Substitutions in a minibinder against a Jeotgalicoccus GRAM domain protein

The starting design was an 83-residue helical minibinder, set against a GRAM domain-containing protein from Jeotgalicoccus. All structures and binding outcomes here are predictions, with no affinity measurements behind them.

Target: MRLNQGDIVRAGHAHMRRPMRGVEGPLYLTETALFHEGAVGPYIESVETIIDLKDIKEIKTKKSMGVIPDVIKIIMQNNDVFKFSVFKREDWIKAINQKREALSTPAEE

Starting design: EISEEEYRRGREEVIRIAREVEREGSFEELLRRMEGLDDDAAFDRYAALIRRIIAGADPETADILEDLLAAAYILREWRRENQ

The predicted pose of the binder on its target:
Amino acid sequence: MRLNQGDIVRAGHAHMRRPMRGVEGPLYLTETALFHEGAVGPYIESVETIIDLKDIKEIKTKKSMGVIPDVIKIIMQNNDVFKFSVFKREDWIKAINQKREALSTPAEE
Amino acid sequence: EISEEEYRRGREEVIRIAREVEREGSFEELLRRMEGLDDDAAFDRYAALIRRIIAGADPETADILEDLLAAAYILREWRRENQ
Repeated sequence: MRLNQGDIVRAGHAHMRRPMRGVEGPLYLTETALFHEGAVGPYIESVETIIDLKDIKEIKTKKSMGVIPDVIKIIMQNNDVFKFSVFKREDWIKAINQKREALSTPAEE
Repeated sequence: EISEEEYRRGREEVIRIAREVEREGSFEELLRRMEGLDDDAAFDRYAALIRRIIAGADPETADILEDLLAAAYILREWRRENQ
């Protein structure tokens, strides 16, 4: 899936940990999703990860190596976990939760 | 590209830095090493070195080095904003 510039609420570099190899690249937040385009190296095709915000159960934090307050753990309703290392993680969490709240409060009445 | 000699010297340094971070919870040596990286191209070469070491490392060492790589990117972003 490709993002248009007008859809992006927040963007920044993220290292995404996986059971295999971590991938580095941009993380984008839209009104409905997080998108990460990460690679294991500069000449390897990117790995795209899409996280629908409505499928997020919980967001937790972790310090890398016990020191750097950079990791957000996104726990999905099915209990899958995504770990992103980001700069200014509290700003990311705030933005993500604002969009989650918007999706949970439809103007149906 | 990294020569075999450059790889060997860099590998010893990177592993030493990673062990110090793991043992002491301090990024002082990583920061010092990164202060010598004058531009994005120099950083990219350092990141590539770390990735090459990860590819050849046992799982435990690779796990530590993935955290180190993530930390290096965070510190670069911090420097960009605080300069």

Helix 4 made most of the interface. Its D63, E66 and D67 met the target's R17 and R21. L69, A70 and Y73 lay across the target's strand residues H13, H15 and E24, while I74, E77, W78 and E81 gathered around target F87. From the other helices, V21 and F27 reached the target's hydrophobic M65–I68 loop, and I54 rested on target R21. Below, target residues are marked as such, and all others are the binder's.

Trial 1. D67V/L69K was predicted to bind much more weakly than the starting design. No reliable pose emerged. On helix 4, D67 had formed a salt bridge with target R17, which valine cannot do, and L69 had packed against target E24. Either loss could have been responsible.

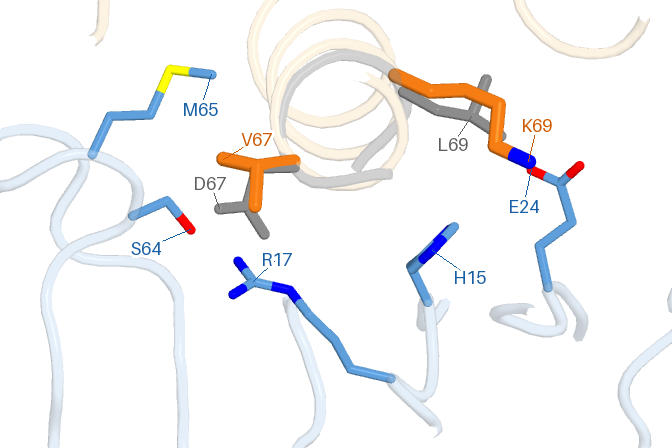
L69K and D67V near target H15, R17, E24 and M65, with old side chains gray, new ones orange and target residues blue. In every panel, a dashed line is a polar contact in that particular model; the text follows the consensus of the predictions, so the two can differ.

Trial 2. F27Y/I54A was also predicted to bind much more weakly, and could not be placed with confidence. Tyrosine added a hydroxyl where F27, on helix 2, had met target M65, V67 and I68. Alanine removed most of the helix 3 side chain that had leaned on target R21.

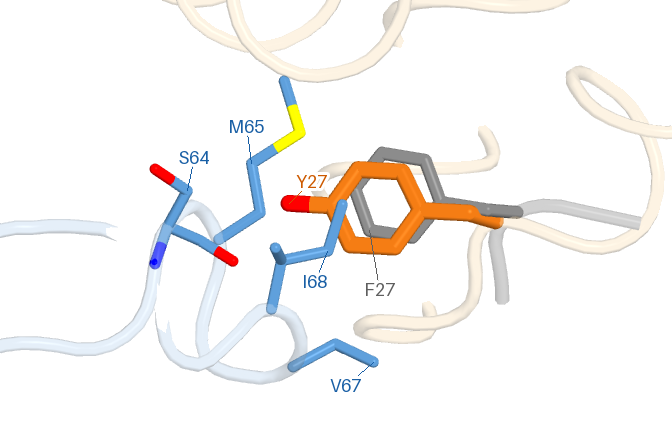
F27Y, with the variant laid onto the earlier design's pose, beside target M65, V67 and I68.

Trial 3. With E66D/A70G/E77Y/E81Q, all on helix 4, predicted binding was far weaker and the pose uncertain. E66 had bridged to target R21 and hydrogen-bonded to target H15 and the G22 backbone, a network that the shorter aspartate might not span. Glycine removed A70's methyl from target H15 and tends to destabilize helices. The other substitutions altered the packing on target F87 and removed the charge paired with target K88.

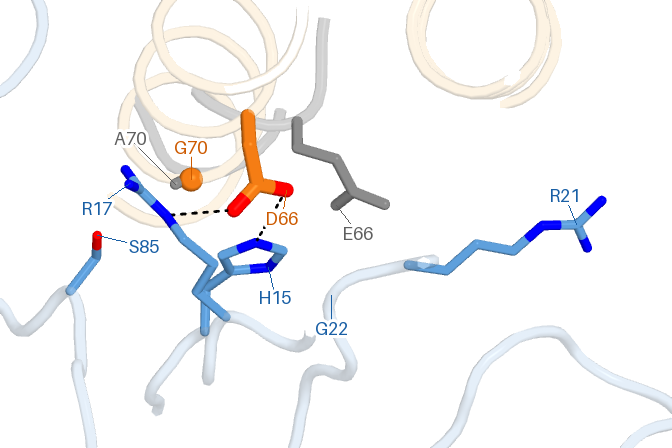
E66D and A70G near target H15, R17, R21 and G22.

Trial 4. E22V/A48L/R51Q/I64M was predicted to bind more tightly and became the best design so far. On helix 3, L48 reached target P42, which alanine had not engaged. R51 had only grazed the target, whereas Q51 made a backbone hydrogen bond with target R21. V22 brushed target M65, and M64 had no lasting contact. The new packing and the removal of a positive charge near target R21 may both have helped, though neither was tested alone.

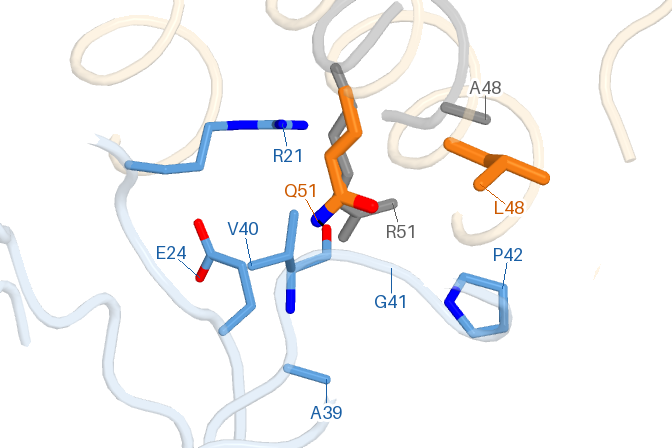
R51Q and A48L beside target R21, V40, G41 and P42.

Trial 5. D63Y/Y73K was predicted to bind much more weakly than the best design so far, with no trustworthy pose. It removed the acid paired with target R17 and the ring lying on target H13 and E24. Both are plausible costs, but they could not be separated.

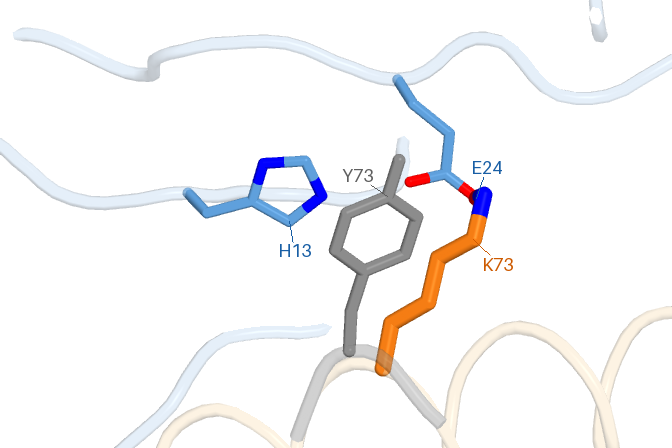
Y73K beside target H13 and E24.

Trial 6. F27S/L68F gave a design predicted to bind more tightly, and both substitutions were kept. S27 only skimmed target V67 and I68, where phenylalanine had packed. On helix 4, F68 settled against target M65, whereas leucine had made no steady contact. D67 gained target S64, and W78 slipped from target F87. An aromatic ring suits methionine's polarizable side chain, so a ring may have been more useful at 68 than at 27.

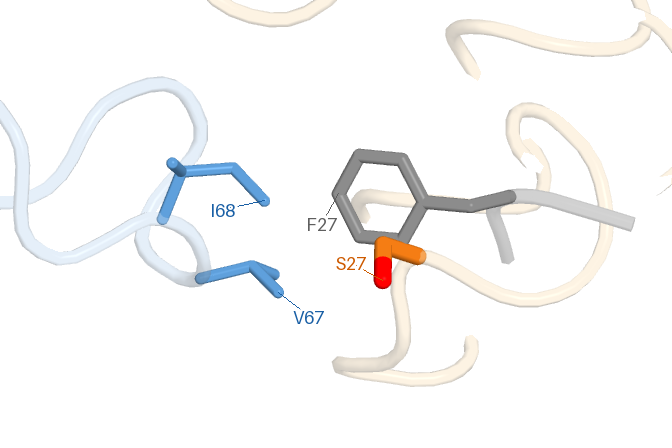
F27S beside target V67 and I68.

Trial 7. A18L/F68M was predicted to bind more weakly. M68 still packed on target M65, but L18, on helix 1, lost alanine's light touch there. V21 and V22 also left that methionine, while E13 met it and I2 and E6 reached target P69. This suggested that helix 1 had shifted to a less favorable fit.

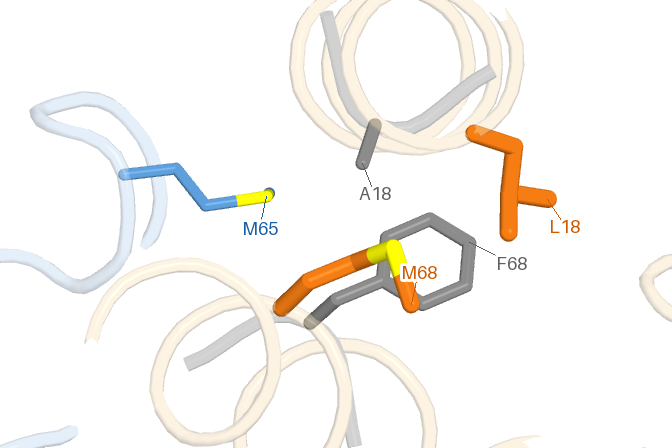
F68M and A18L around target M65.

Trial 8. The E29A/A47V variant was predicted to bind more tightly and became the best design so far. Neither position, on helices 2 and 3 respectively, held a steady target contact before or after. Elsewhere, S27 and A71 gained packing on target I68. The effect may have been indirect, and the contacts did not reveal its cause.

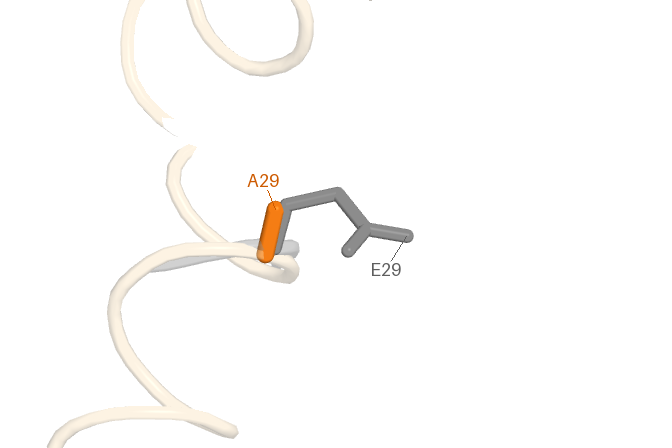
E29A, with no target residue close enough to be drawn.

Trial 9. Q51D/E81W was predicted to bind much more weakly. D51 formed a salt bridge with target R21 but gave up Q51's backbone hydrogen bonds with target R21 and V40. W81 packed on target F87 and K88 but could not pair with the lysine's charge, and W78 returned to target F87. The gains apparently did not repay the lost polar contacts.

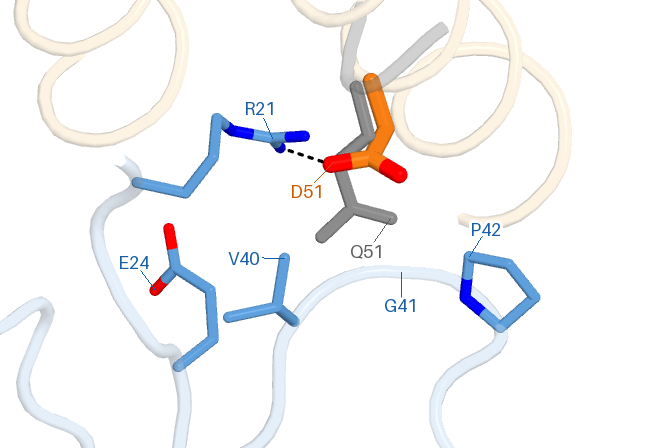
Q51D near target R21, V40 and P42.

Trial 10. For R45Y/Q51R/Y73R/W78F, the prediction was much weaker binding. Both new arginines formed salt bridges with target E24, F78 packed on target F87, and Y45 made no steady contact. However, R51 traded glutamine's hydrogen bonds for one to the target G22 backbone. E66 lost its bridge to target R21, and S27 left target I68. Courting target E24 seemed a poor exchange for these contacts.

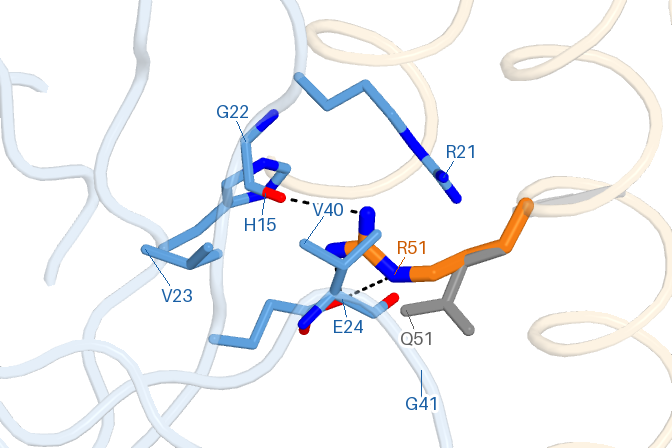
Q51R near target R21, G22, E24 and V40.

Trial 11. E1V/Q51W/E77W/W78Y was predicted to bind far more weakly. W51 packed on target R21 without glutamine's hydrogen bonds, W77 spanned target H13 and F87, and Y78 met target F87. V1 stayed clear of the interface. Although helix 3 gained packing on target P42, I54 left target R21, and E66 lost its bonds to target H15 and R21. The bulky rings may have displaced this polar network.

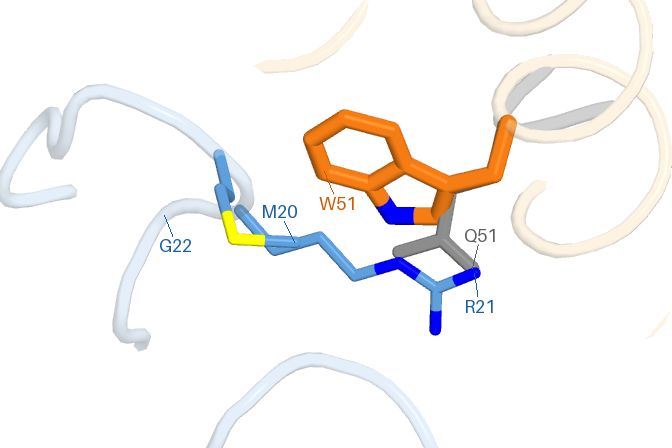
Q51W, with the old binder laid onto the new pose, beside target M20, R21 and G22.

Trial 12. V21A/S27F/Q51R/F68L, which included three reversions, was predicted to bind much more weakly. R51 kept the hydrogen bond to target V40 but not the one with target R21. F27 and L68 still packed on target I68 and M65, respectively, but A21 scarcely reached target M65. D67 lost target S64 and its hydrogen bond to the M65 backbone, and A71 left target I68, suggesting a looser hold on the loop.

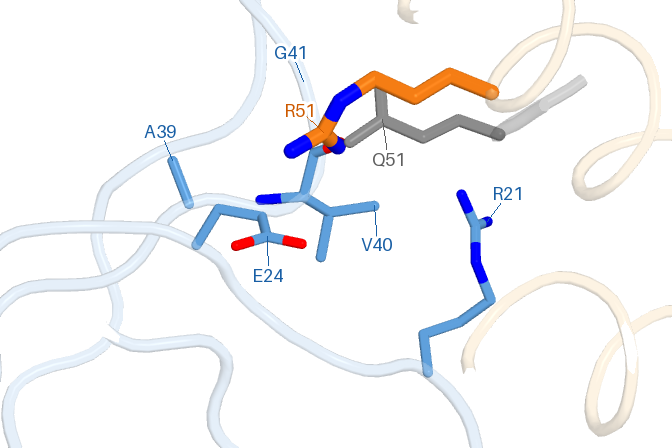
Q51R near target R21, E24 and V40.

Trial 13. With S26K/L69V, the binder was predicted to bind much more weakly. K26, just before helix 2, lost serine's slight contact with target V67. The shorter, β-branched V69 only grazed target H15 and E24, where leucine had packed on the glutamate. S27 and D67 also lost contacts with the target's S64–I68 loop, so both patches seemed to suffer.

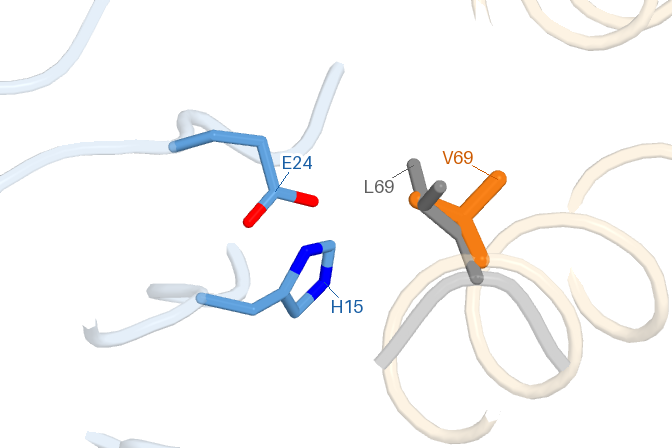
L69V beside target H15 and E24.

Trial 14. S26W/E81V was likewise predicted to bind far more weakly. W26 found no steady partner, and V81 kept the packing on target F87 but lost the salt bridge to target K88. S27 and A71 left target I68, and E66 lost its hydrogen bond to target H15. As in trial 13, a larger residue at 26 may have disturbed the fit against the loop.

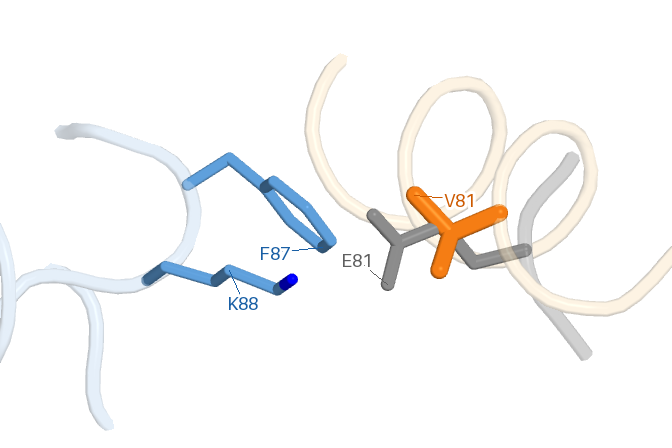
E81V beside target F87 and K88.

Trial 15. A55K/Y73N was predicted to bind more weakly. K55, on helix 3, just brushed target R21 as alanine had, but put a like charge near it. N73 kept contact with target H13 and hydrogen-bonded to target E24 instead of packing on it. The small amide was probably a poorer cover for these strands than tyrosine's ring.

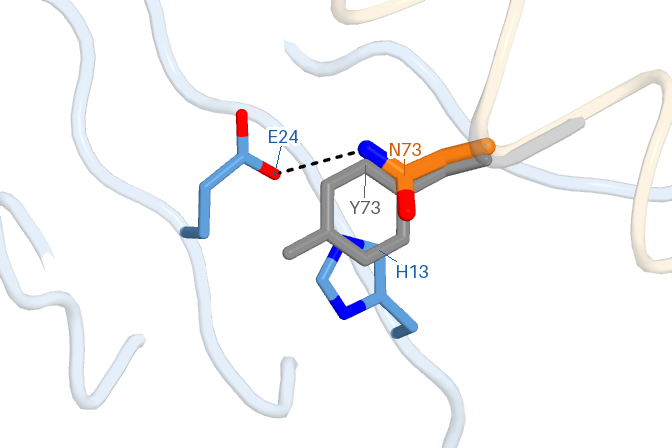
Y73N beside target H13 and E24.

Trial 16. A18M/Q51V also gave weaker predicted binding. M18 touched target M65 as lightly as alanine had. V51 packed on target P42 but lost the hydrogen bonds with target R21 and V40, while I74 and L75 came away from target I68. Nonpolar packing at 51 apparently did not replace what glutamine had offered.

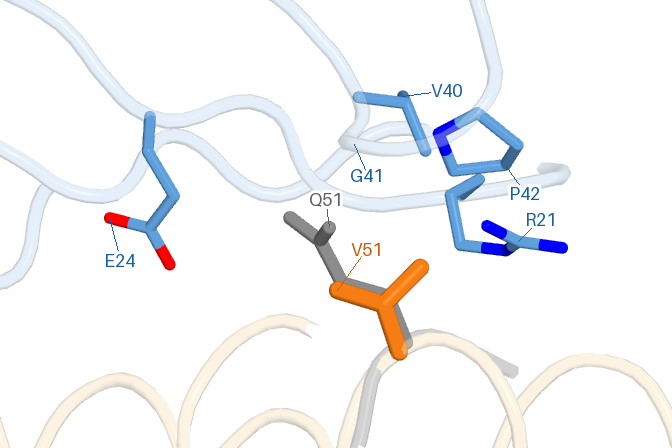
Q51V near target R21, V40 and P42.

The best design overall was that of trial 8, carrying E22V/F27S/E29A/A47V/A48L/R51Q/I64M/L68F. It had a confidently modelled interface and was predicted to bind much more tightly than the starting design.

Final design: EISEEEYRRGREEVIRIAREVVREGSSEALLRRMEGLDDDAAFDRYVLLIQRIIAGADPETADMLEDFLAAAYILREWRRENQ

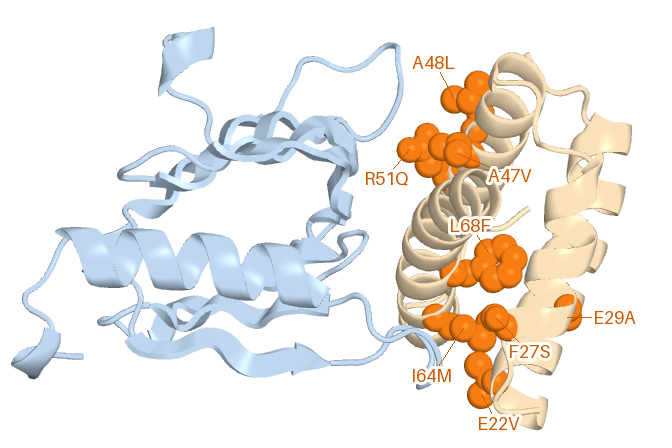
The whole final complex, with the target pale blue, the binder pale orange and side chains that differ from the start as orange spheres.

Because every trial combined substitutions, preferences at single positions remain inferences. The predictions favored an acidic helix 4, with D63, E66 and D67 facing target R17 and R21, and E81 paired with target K88. They favored L69, A70 and Y73 lying over the target's strands, and I74 and E77 against target F87. The target's hydrophobic loop was best served by V21, V22 and an aromatic F68 around its M65, and by a small S27 with A71, I74 and L75 around its I68. On helix 3, the favored residues were L48 on target P42, I54 on target R21, and a neutral, hydrogen-bonding glutamine at 51.

The predictions argued against removing or shortening the acids at 63, 66, 67 and 81, enlarging 18 or 26, replacing L69 or Y73, and putting a charged or hydrophobic residue at 51. New salt bridges and extra aromatic packing were not favored when they came at the cost of the existing polar network.